Side-chain replacements in an antibody Fv modelled against an archaeal UspA domain-containing protein

The binder covered a mixed surface on its target, a UspA domain-containing protein from Archaea. On one side, an acidic helix end and loop lay beside the lysines of the N-terminus. On the other, a largely hydrophobic C-terminal strand offered its backbone edge. All structures and binding effects described here, however plausible, were computed rather than measured.

Target sequence: MKKVLVAVDGSEYSERAFEYSFEDAKKLNHKLKILSVVQSTAYGGEILERALKSRVKRAEEFTEKLKKKAEKEGVDVDSKIITGVNVSTEIAKFAEENDYDLIVMGSRGKTELGTIHLGSVSEGVVRRAHCSVLIVR

Starting Fv: VH: EVHLVESGGALVKPGGSLKLSCAASGFTISKYHMSWVRQTPDKRLEWVATIRRKESRIYYPDSVKGQFTISRDNAKNTLYLQMSSLKSEDTAMYYCSIGERRVMAYWGQGTSVTVSS VL: DVLMTQTPLSLPVSLGDQASISCKSSQSLQNVILFLLREWYLQKPGQSPKLLVYKESLRASGVPDRFSGSGSGTDFTLKISRVEAEDLGTYYCFQNFLISAAFGGGTKLEIK

The predicted pose of the binder on its target:
């Protein structure tokens, strides 16, 4: 059974990536996990800690929404929220440490003639990943 | 220094079985993904099995699924390929390979398998 | 079940020439781009294959910078800017996507 990690940030781009992975998991019986990495800073402080907690709570809300959507269609989907300074490094590290076969992510922007415009996170994941990366437009 | 030595290749009759070994030295195989790749007489390369470092997850192409079994013994630092129900199309040079991040960075010299009446 | 089409099958060159070898994988999916573990291998006569390029464009240790890999969509290419005698042999492309993994049919790089 293939292990697939879909990285989400609550954007429409990441939601389309989830939808693609979800449909594939239904057809091909993939093991799917939702990963959200909430960016943190190296420097702490009470104000920055509250902002981080708020972003984590929002990540919990949108990942739970995606899980419920999958459950309605009988697909069991796991989720994980982590924090880190470099989001793309954390995604690639999580995928490698947990032996994922595929990372699925959303793209930013539109490309002409098949050229893709990657956001900084997805570009960083493509460069760092130990496995194949699928970008959904 | 990474060194891989395949052995166990032989002449077998159709329907026969054979177990190949790949002995590794200079590194610890448990930390790496390992694969078997065969080269048929027409020089085509075919991937035939992979075993992942974590959870020992195993993958085969449909062409050999149910016929070949990859395994490894981390204590002996050795990779294996058990082949059964051999056919003439399984005639090939069999290489083992190893690499981090699912890349076949190092290859052995191969062991020859011939399936003939 | 990935089908890899590698061209040309034979590539005669003079030393110092540029060489270009091409691979195409099976049809790309709509609305997605796959960044696959795409690799190039060289097999010299009497030897096992040796990794040249991985992740499309990263050279393996000890591989000269006259080798360059690139890709776009379902296509990827190996270029050799100035062929040397040590570069002669058979080149294989490989696409490693654990759902399907396949070698190309090979390109024999040889002297005219």
């Amino acid at each position: 059974m293939k292990k697939v990690l879909v990285a989400v940030d609550g954007s429409e781009y990441s939601e389309r990536a989830f939808e693609y992975s979800f449909e594939d998991a239904k057809k091909l019986n993939h093991k799917l996990k939702i990963l959200s990495v909430v960016q943190s800073t190296a420097y702490g402080g009470e104000i920055l800690e509250r902002a981080l907690k708020s972003r984590v709570k929002r990540a919990e809300e949108f990942t739970e929404k995606l899980k419920k959507k999958a459950e309605k269609e009988g697909v069991d989907v796991d989720s994980k929220i982590i924090t880190g300074v470099n989001v793309s490094t954390e995604i690639a590290k999580f995928a490698e440490e947990n032996d994922y076969d595929l990372i699925v992510m959303g793209s930013r922007g539109k490309t002409e003639l098949g050229t893709i415009h990657l956001g900084s996170v997805s570009e960083g994941v493509v460069r760092r990943a130990h496995c194949s990366v699928l970008i959904v437009r | 220094e990474v060194h891989l030595v395949e052995s166990g290749g032989a002449l077998v009759k159709p329907g026969g079985s054979l177990k190949l070994s790949c002995a590794a030295s200079g590194f610890t195989i448990s930390k790496y993904h390992m694969s078997w790749v065969r080269q048929t007489p027409d020089k085509r390369l075919e991937w035939v099995a992979t075993i992942r470092r974590k959870e020992s997850r195993i993958y085969y192409p449909d062409s050999v699924k149910g016929q070949f079994t990859i395994s490894r013994d981390n204590a002996k630092n050795t990779l294996y390929l058990q082949m059964s129900s051999l056919k003439s199309e399984d005639t090939a040079m069999y290489y083992c390979s190893i690499g981090e991040r699912r890349v076949m960075a190092y290859w052995g010299q191969g062991t020859s398998v011939t399936v003939s009446s | 079940d990935v089908l890899m089409t590698q061209t040309p099958l034979s590539l005669p060159v003079s030393l110092g020439d540029q060489a270009s070898i091409s691979c195409k994988s099976s049809q790309s999916l709509q609305n997605v781009i796959l960044f696959l573990l795409r690799e190039w291998y060289l097999q010299k006569p009497g030897q096992s294959p040796k990794l040249l390029v991985y992740k499309e464009s990263l050279r393996a240790s000890g591989v000269p910078d006259r080798f360059s890999g690139s890709g776009s969509g379902t296509d990827f290419t190996l270029k050799i800017s100035r062929v040397e005698a040590e570069d002669l042999g058979t080149y294989y492309c490989f696409q490693n996507f654990l759902i399907s993994a396949a070698f190309g049919g090979g390109t024999k790089l040889e002297i005219k």

Numbering ran sequentially along each chain and followed no antibody scheme. Initially, heavy-chain CDR-H2 faced target K3, D99 and D101, while light-chain CDR-L1 ran along target V133 to R137. Each candidate was built on, and compared with, the working design, meaning the best obtained up to that point.

1. Grafting heavy-chain K54L and light-chain L98A and I99G onto the starting design improved its predicted grip. In CDR-H2, leucine gave up the lysine's hydrogen bond to the target E97 backbone but lay against target N98 as well as D99. In CDR-L3, alanine kept the backbone hydrogen bond to target K2, whereas glycine lost the isoleucine's contact with that residue. The gain could not be assigned to any one replacement, and all three were carried forward.

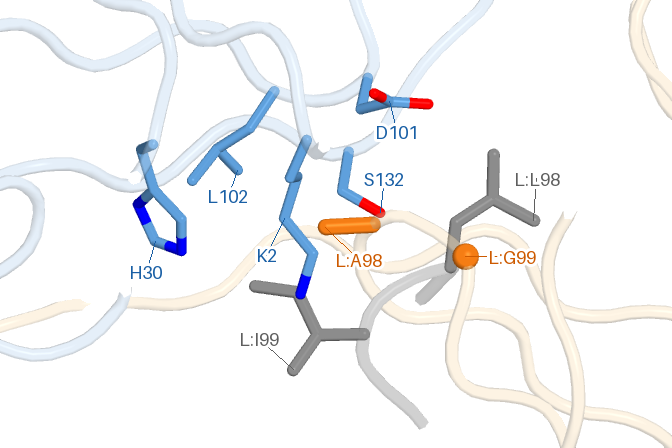
Light-chain L98A and I99G near target K2, D101, L102 and S132, with old side chains gray, new ones orange and target residues blue. Here and below, any dashes link polar atoms that lie close in one sampled model; only those that persist from model to model count as bonds in the text.

2. The candidate with light-chain V32L, I33K and L37Y showed a large decrease in predicted affinity and was set aside. In CDR-L1, V32 had nestled against target Y20, L134 and V136, I33 had paired with the target I135 backbone, and L37 had touched target C131. No reliable binding mode emerged afterwards. Added bulk or charge may have disturbed this mostly nonpolar fit.

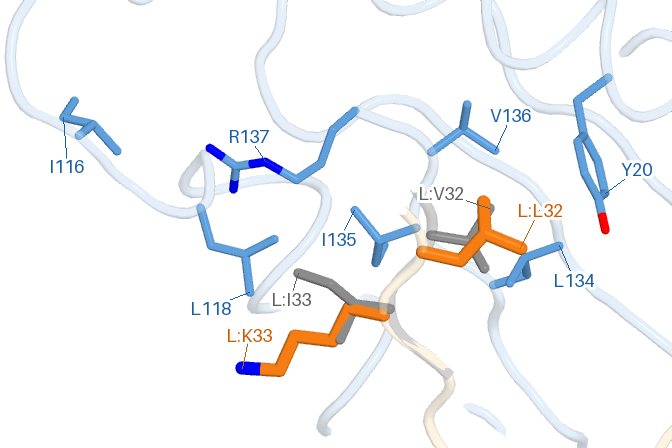
Light-chain V32L and I33K with target Y20, L134, I135, V136 and R137.

3. Heavy-chain R102N looked like an improvement in the model and entered the working design. The CDR-H3 arginine had formed salt bridges with target D99 and D101 and hydrogen bonds with target Y100 and H130. Asparagine bonded only to the target H130 backbone, while heavy-chain R52 gained packing against target D99 and heavy-chain R101 bonded to the target R128 backbone. Since heavy-chain R52 and R57 already engaged the same aspartates, removing another arginine may have relieved crowding of positive charge.

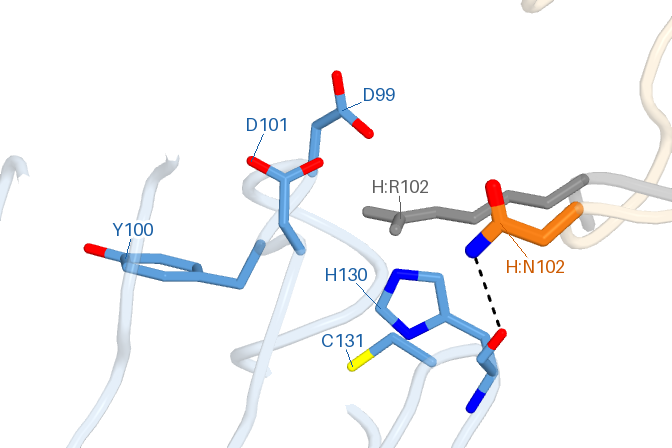
Heavy-chain R102N with target D99, Y100, D101 and H130.

4. Predicted affinity after heavy-chain R53F and R57E and light-chain V32A was sharply reduced, and the candidate was dropped. The complex could not be modelled with confidence. Heavy-chain R53 had bonded to the backbone of target E96 and E97, which phenylalanine's side chain could not do. Glutamate at heavy-chain 57 would have brought negative charge toward target D99 and D101, a plausible source of repulsion, although the replacements were not separated here.

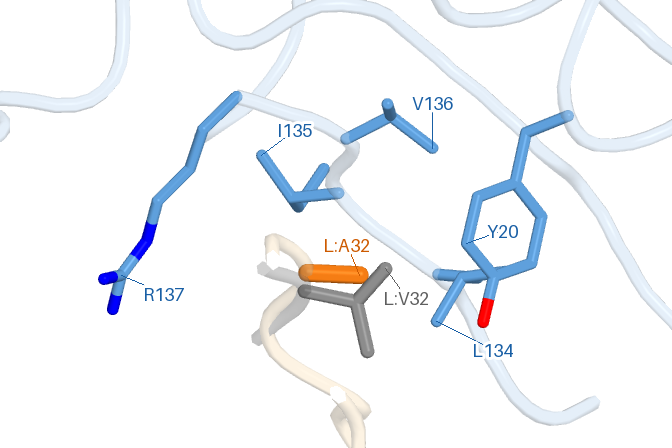
Light-chain V32A with target Y20, L134 and V136.

5. Introducing light-chain F35I left the predicted grip about the same, so phenylalanine stayed. Its CDR-L1 ring had rested against target L118, V126 and I135. Isoleucine contacted target V126 and V133 and preserved the backbone pairing with the latter. A hydrophobic side chain thus appeared sufficient, without need for an aromatic ring.

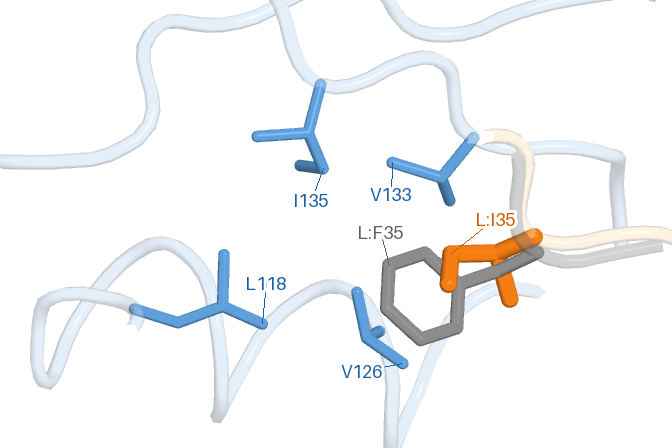
Light-chain F35I with target L118, V126, V133 and I135.

6. With light-chain V32A alone, computed affinity roughly matched that of the working design, which kept its valine. Alanine still touched target L134 but no longer reached target Y20 or V136. Those contacts therefore seemed dispensable, pointing to the heavy-chain replacements as the likelier cause of the loss in candidate 4.

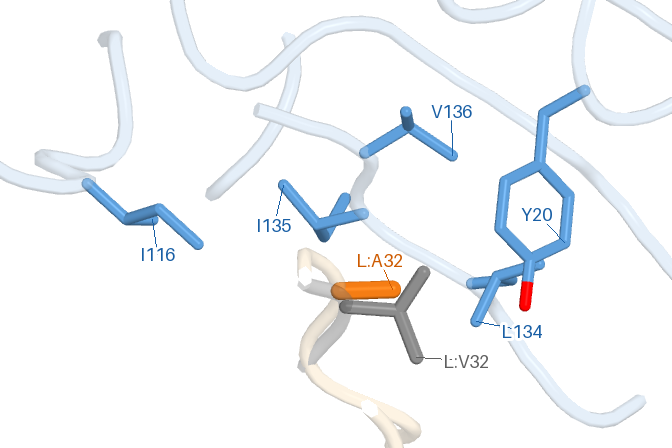
Light-chain V32A with target Y20, L134 and V136.

7. Heavy-chain R52L and E55Y with light-chain S100M amounted to a large step backward in predicted binding and were rejected. Leucine only grazed target D99 and D101, with which the arginine had formed salt bridges. Tyrosine lost the glutamate's bridge to target K3 and found no stable partner, nor did the CDR-L3 methionine. The loss of complementary charges in CDR-H2 was the probable explanation.

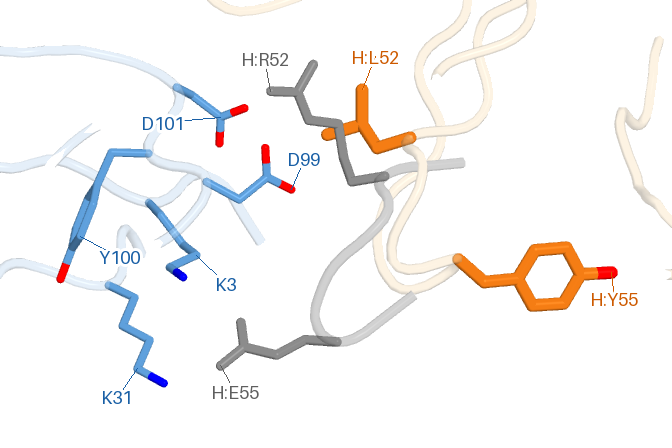
Heavy-chain R52L and E55Y with target K3, K31, D99 and D101.

8. Modelled affinity after heavy-chain E55A alone was greatly reduced, and glutamate was retained. The salt bridge to target K3 disappeared, and neighbouring contacts shifted: heavy-chain L54 left target N98, and heavy-chain R57 lost its bond to the target D99 backbone. New hydrogen bonds to target M1 and H130 did not compensate. The glutamate may have both anchored the loop and offset the like charges of heavy-chain R57 and target K3.

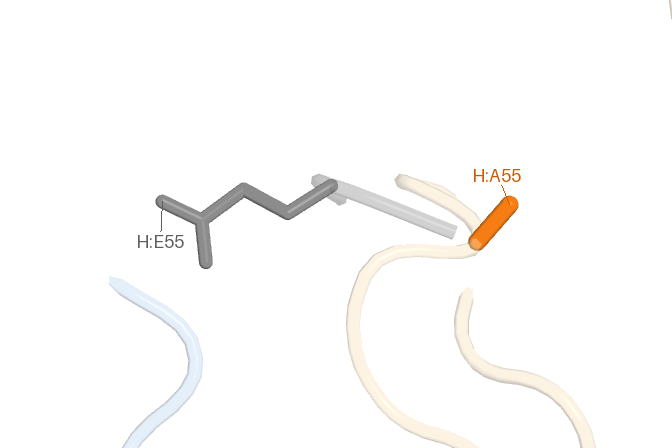
Heavy-chain E55A, with the earlier binder superposed on the new pose and no target residue near enough to draw.

9. Placing heavy-chain R52Y and R57T and light-chain I33Y on the working design greatly loosened its predicted grip, and none was kept. The heavy-chain tyrosine hydrogen-bonded to target D101, but the salt bridges from both replaced arginines were gone, as was that between heavy-chain E55 and target K3. The light-chain tyrosine kept its backbone pairing and added packing on target I135. That packing and a new bridge from heavy-chain R53 to target D99 apparently could not make up for the lost charge pairs.

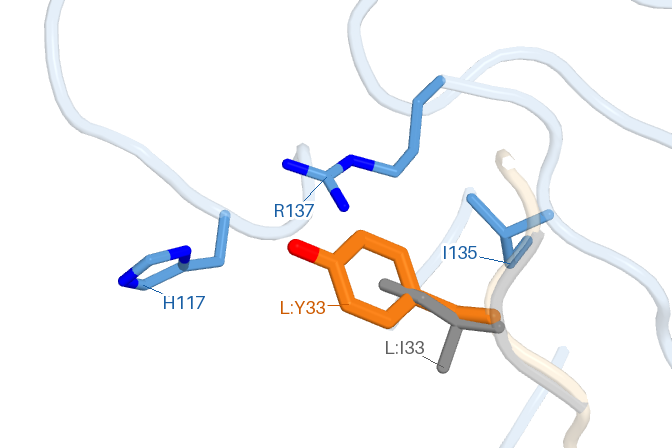
Light-chain I33Y with target H117, I135 and R137.

10. The heavy-chain R57Y candidate fell far below the working design in predicted affinity and was discarded. Tyrosine still lay against target K3 but lacked the arginine's salt bridges to target D99 and D101 and its bond to the target D99 backbone. Heavy-chain E55 also lost target K3, and heavy-chain N102 lost target H130. Packing alone was evidently no substitute for the arginine's polar network.

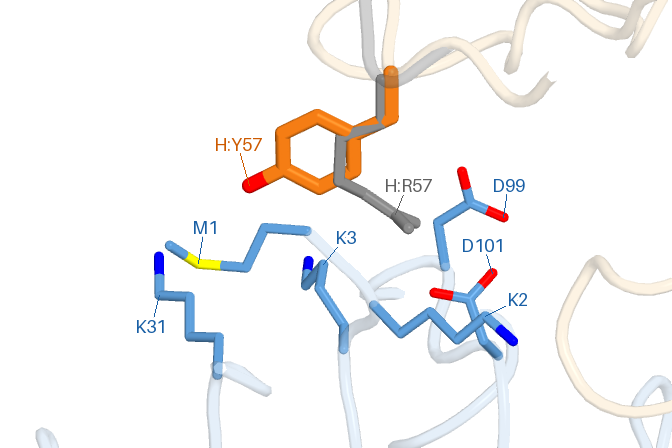
Heavy-chain R57Y with target K2, K3, D99 and D101.

11. Heavy-chain R57S also looked like a step backward in the model, though a smaller one, and arginine remained. Serine scarcely reached target K3 or D101, and the bridge from heavy-chain E55 to target K3 again broke. With both a small and a large neutral residue faring worse, the position appeared to need a long, positive side chain that also helped hold its neighbours in place.

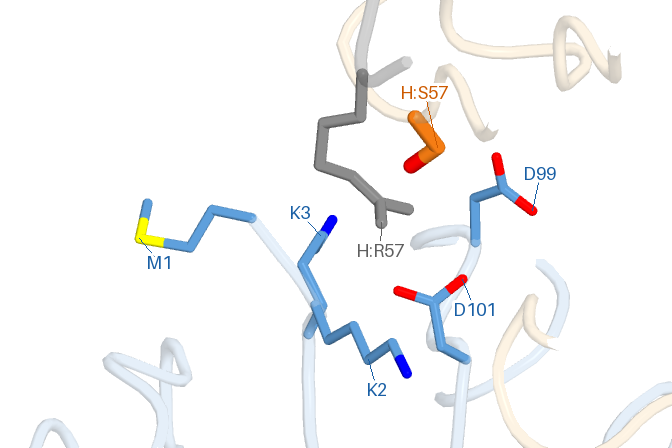
Heavy-chain R57S with target K3, D99 and D101.

12. Expected affinity after heavy-chain H33R and R101N and light-chain N31I dropped steeply, leaving the working design as it was. No dependable docking arrangement was obtained. Heavy-chain R101 had reached from CDR-H3 to form a salt bridge with target E96, bond to the target R128 backbone and lie against target H130, a span probably beyond asparagine. Heavy-chain H33 had made no steady contact, and light-chain N31 had bonded to target R137 through its backbone. Any of the replacements could have contributed.

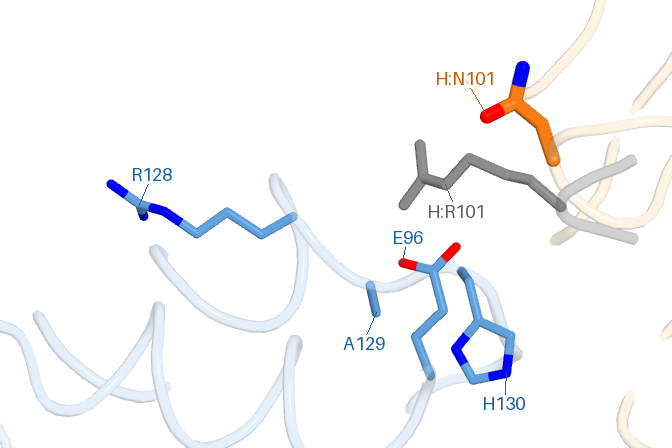
Heavy-chain R101N, superposed on the earlier design's pose, with target E96, R128, A129 and H130.

13. Adding heavy-chain E55I and R57A and light-chain L37F severely weakened the predicted grip, and the candidate was abandoned. Its placement on the target was uncertain. It lacked both CDR-H2 charges whose separate removal had already proved costly, so little could be inferred about phenylalanine in place of the leucine beside target C131.

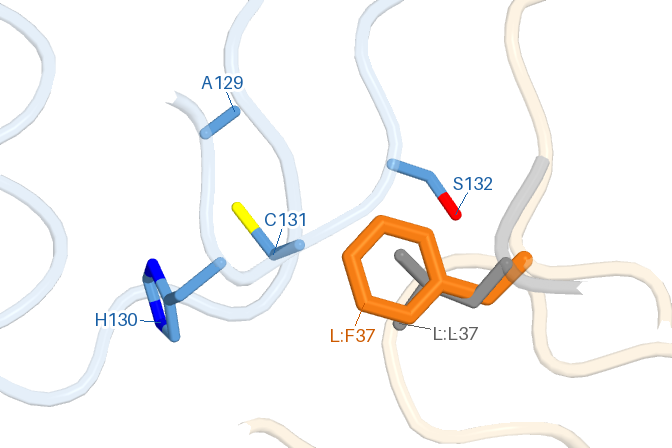
Light-chain L37F with target H130, C131 and S132.

14. The candidate bearing heavy-chain R52K and I58T and light-chain N96E increased in predicted affinity and became the working design. Lysine kept the packing against target D99 and the salt bridge to target D101, though not the bridge to D99, while heavy-chain R53 gained a backbone hydrogen bond to that aspartate. Threonine made no steady contact, and the CDR-L3 glutamate preserved a backbone bond to target S132. Unlike leucine and tyrosine, lysine conserved the charge at heavy-chain 52, but the source of the gain was not isolated.

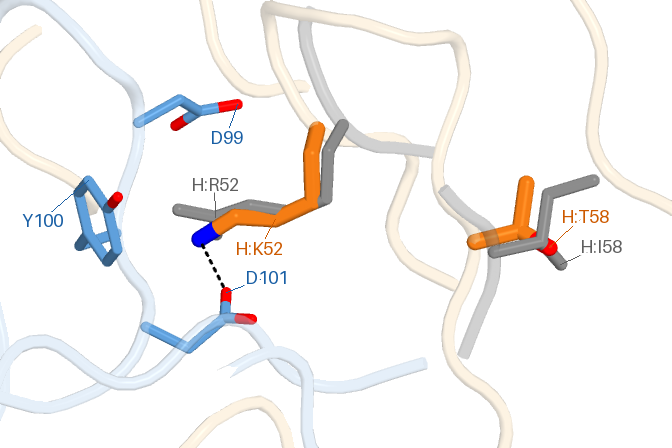
Heavy-chain R52K and I58T with target D99, Y100 and D101.

15. Heavy-chain H33S with light-chain N31G and S100N appeared to improve modelled binding, and all were adopted. The CDR-H1 serine, like the histidine, had no stable target contact, and light-chain position 100 still only brushed target K2. Glycine lost the backbone bond to target R137, while light-chain I33 gained packing on target I135. These contacts did not clearly explain the improvement.

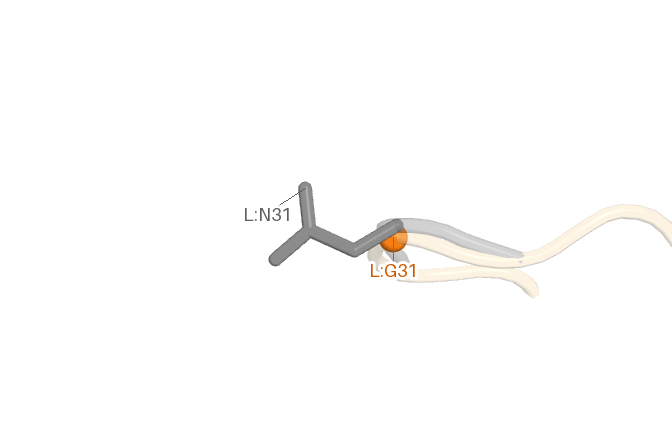
Light-chain N31G, with no target residue near enough to draw.

16. Predicted affinity after light-chain L36P was improved, and the proline was kept. Like leucine, it made only marginal contact with target S132. Nearby, however, light-chain G31 regained the backbone bond to target R137, light-chain F97 settled against target L134, and light-chain A98 replaced light-chain E96 in bonding to target S132. Light-chain I33 lost its packing on target I135. Proline restricts backbone rotation and may have held CDR-L1 in a shape suited to the target strand.

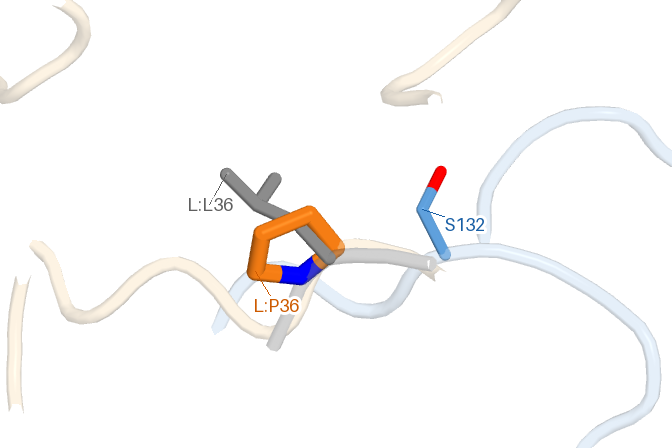
Light-chain L36P with target S132.

The best design overall was candidate 16, which combined the replacements of candidates 1, 3, 14, 15 and 16. It had a confidently modelled interface and was predicted to bind far better than the starting Fv.

Final Fv: VH: EVHLVESGGALVKPGGSLKLSCAASGFTISKYSMSWVRQTPDKRLEWVATIKRLESRTYYPDSVKGQFTISRDNAKNTLYLQMSSLKSEDTAMYYCSIGERNVMAYWGQGTSVTVSS VL: DVLMTQTPLSLPVSLGDQASISCKSSQSLQGVILFPLREWYLQKPGQSPKLLVYKESLRASGVPDRFSGSGSGTDFTLKISRVEAEDLGTYYCFQEFAGNAAFGGGTKLEIK

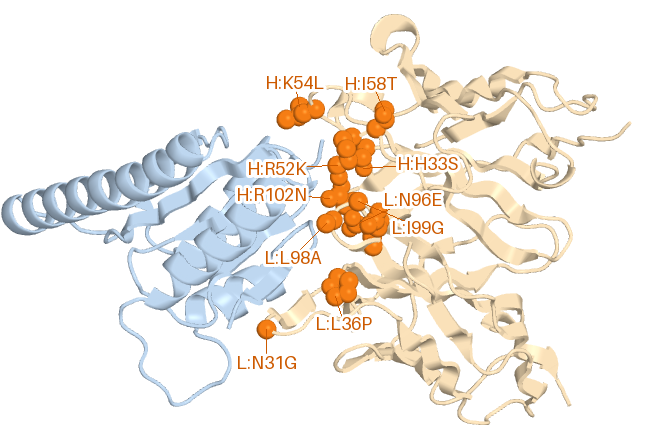
The whole final complex, with the target pale blue, the binder pale orange and side chains differing from the start shown as orange spheres.

Overall, the predictions favored precise charge pairing in CDR-H2. The clearest requirements were glutamate at heavy-chain 55, facing target K3 and ultimately K31, and arginine at heavy-chain 57, facing target D99 and D101. Arginine or lysine at heavy-chain 52 and arginines at heavy-chain 53 and 101 also seemed worth keeping, although these were changed only in combinations. More positive charge was not always favored, since heavy-chain 102 did better as asparagine.

Along the target strand from V133 to R137, the predictions favored backbone pairing by light-chain 31, 33 and 35, supported by nonpolar side chains and proline at light-chain 36. Smaller hydrophobic residues were tolerated at light-chain 32 and 35. The changes to avoid were neutralizing heavy-chain 55 or 57 and, less certainly, adding bulk and charge together to the contact face of CDR-L1.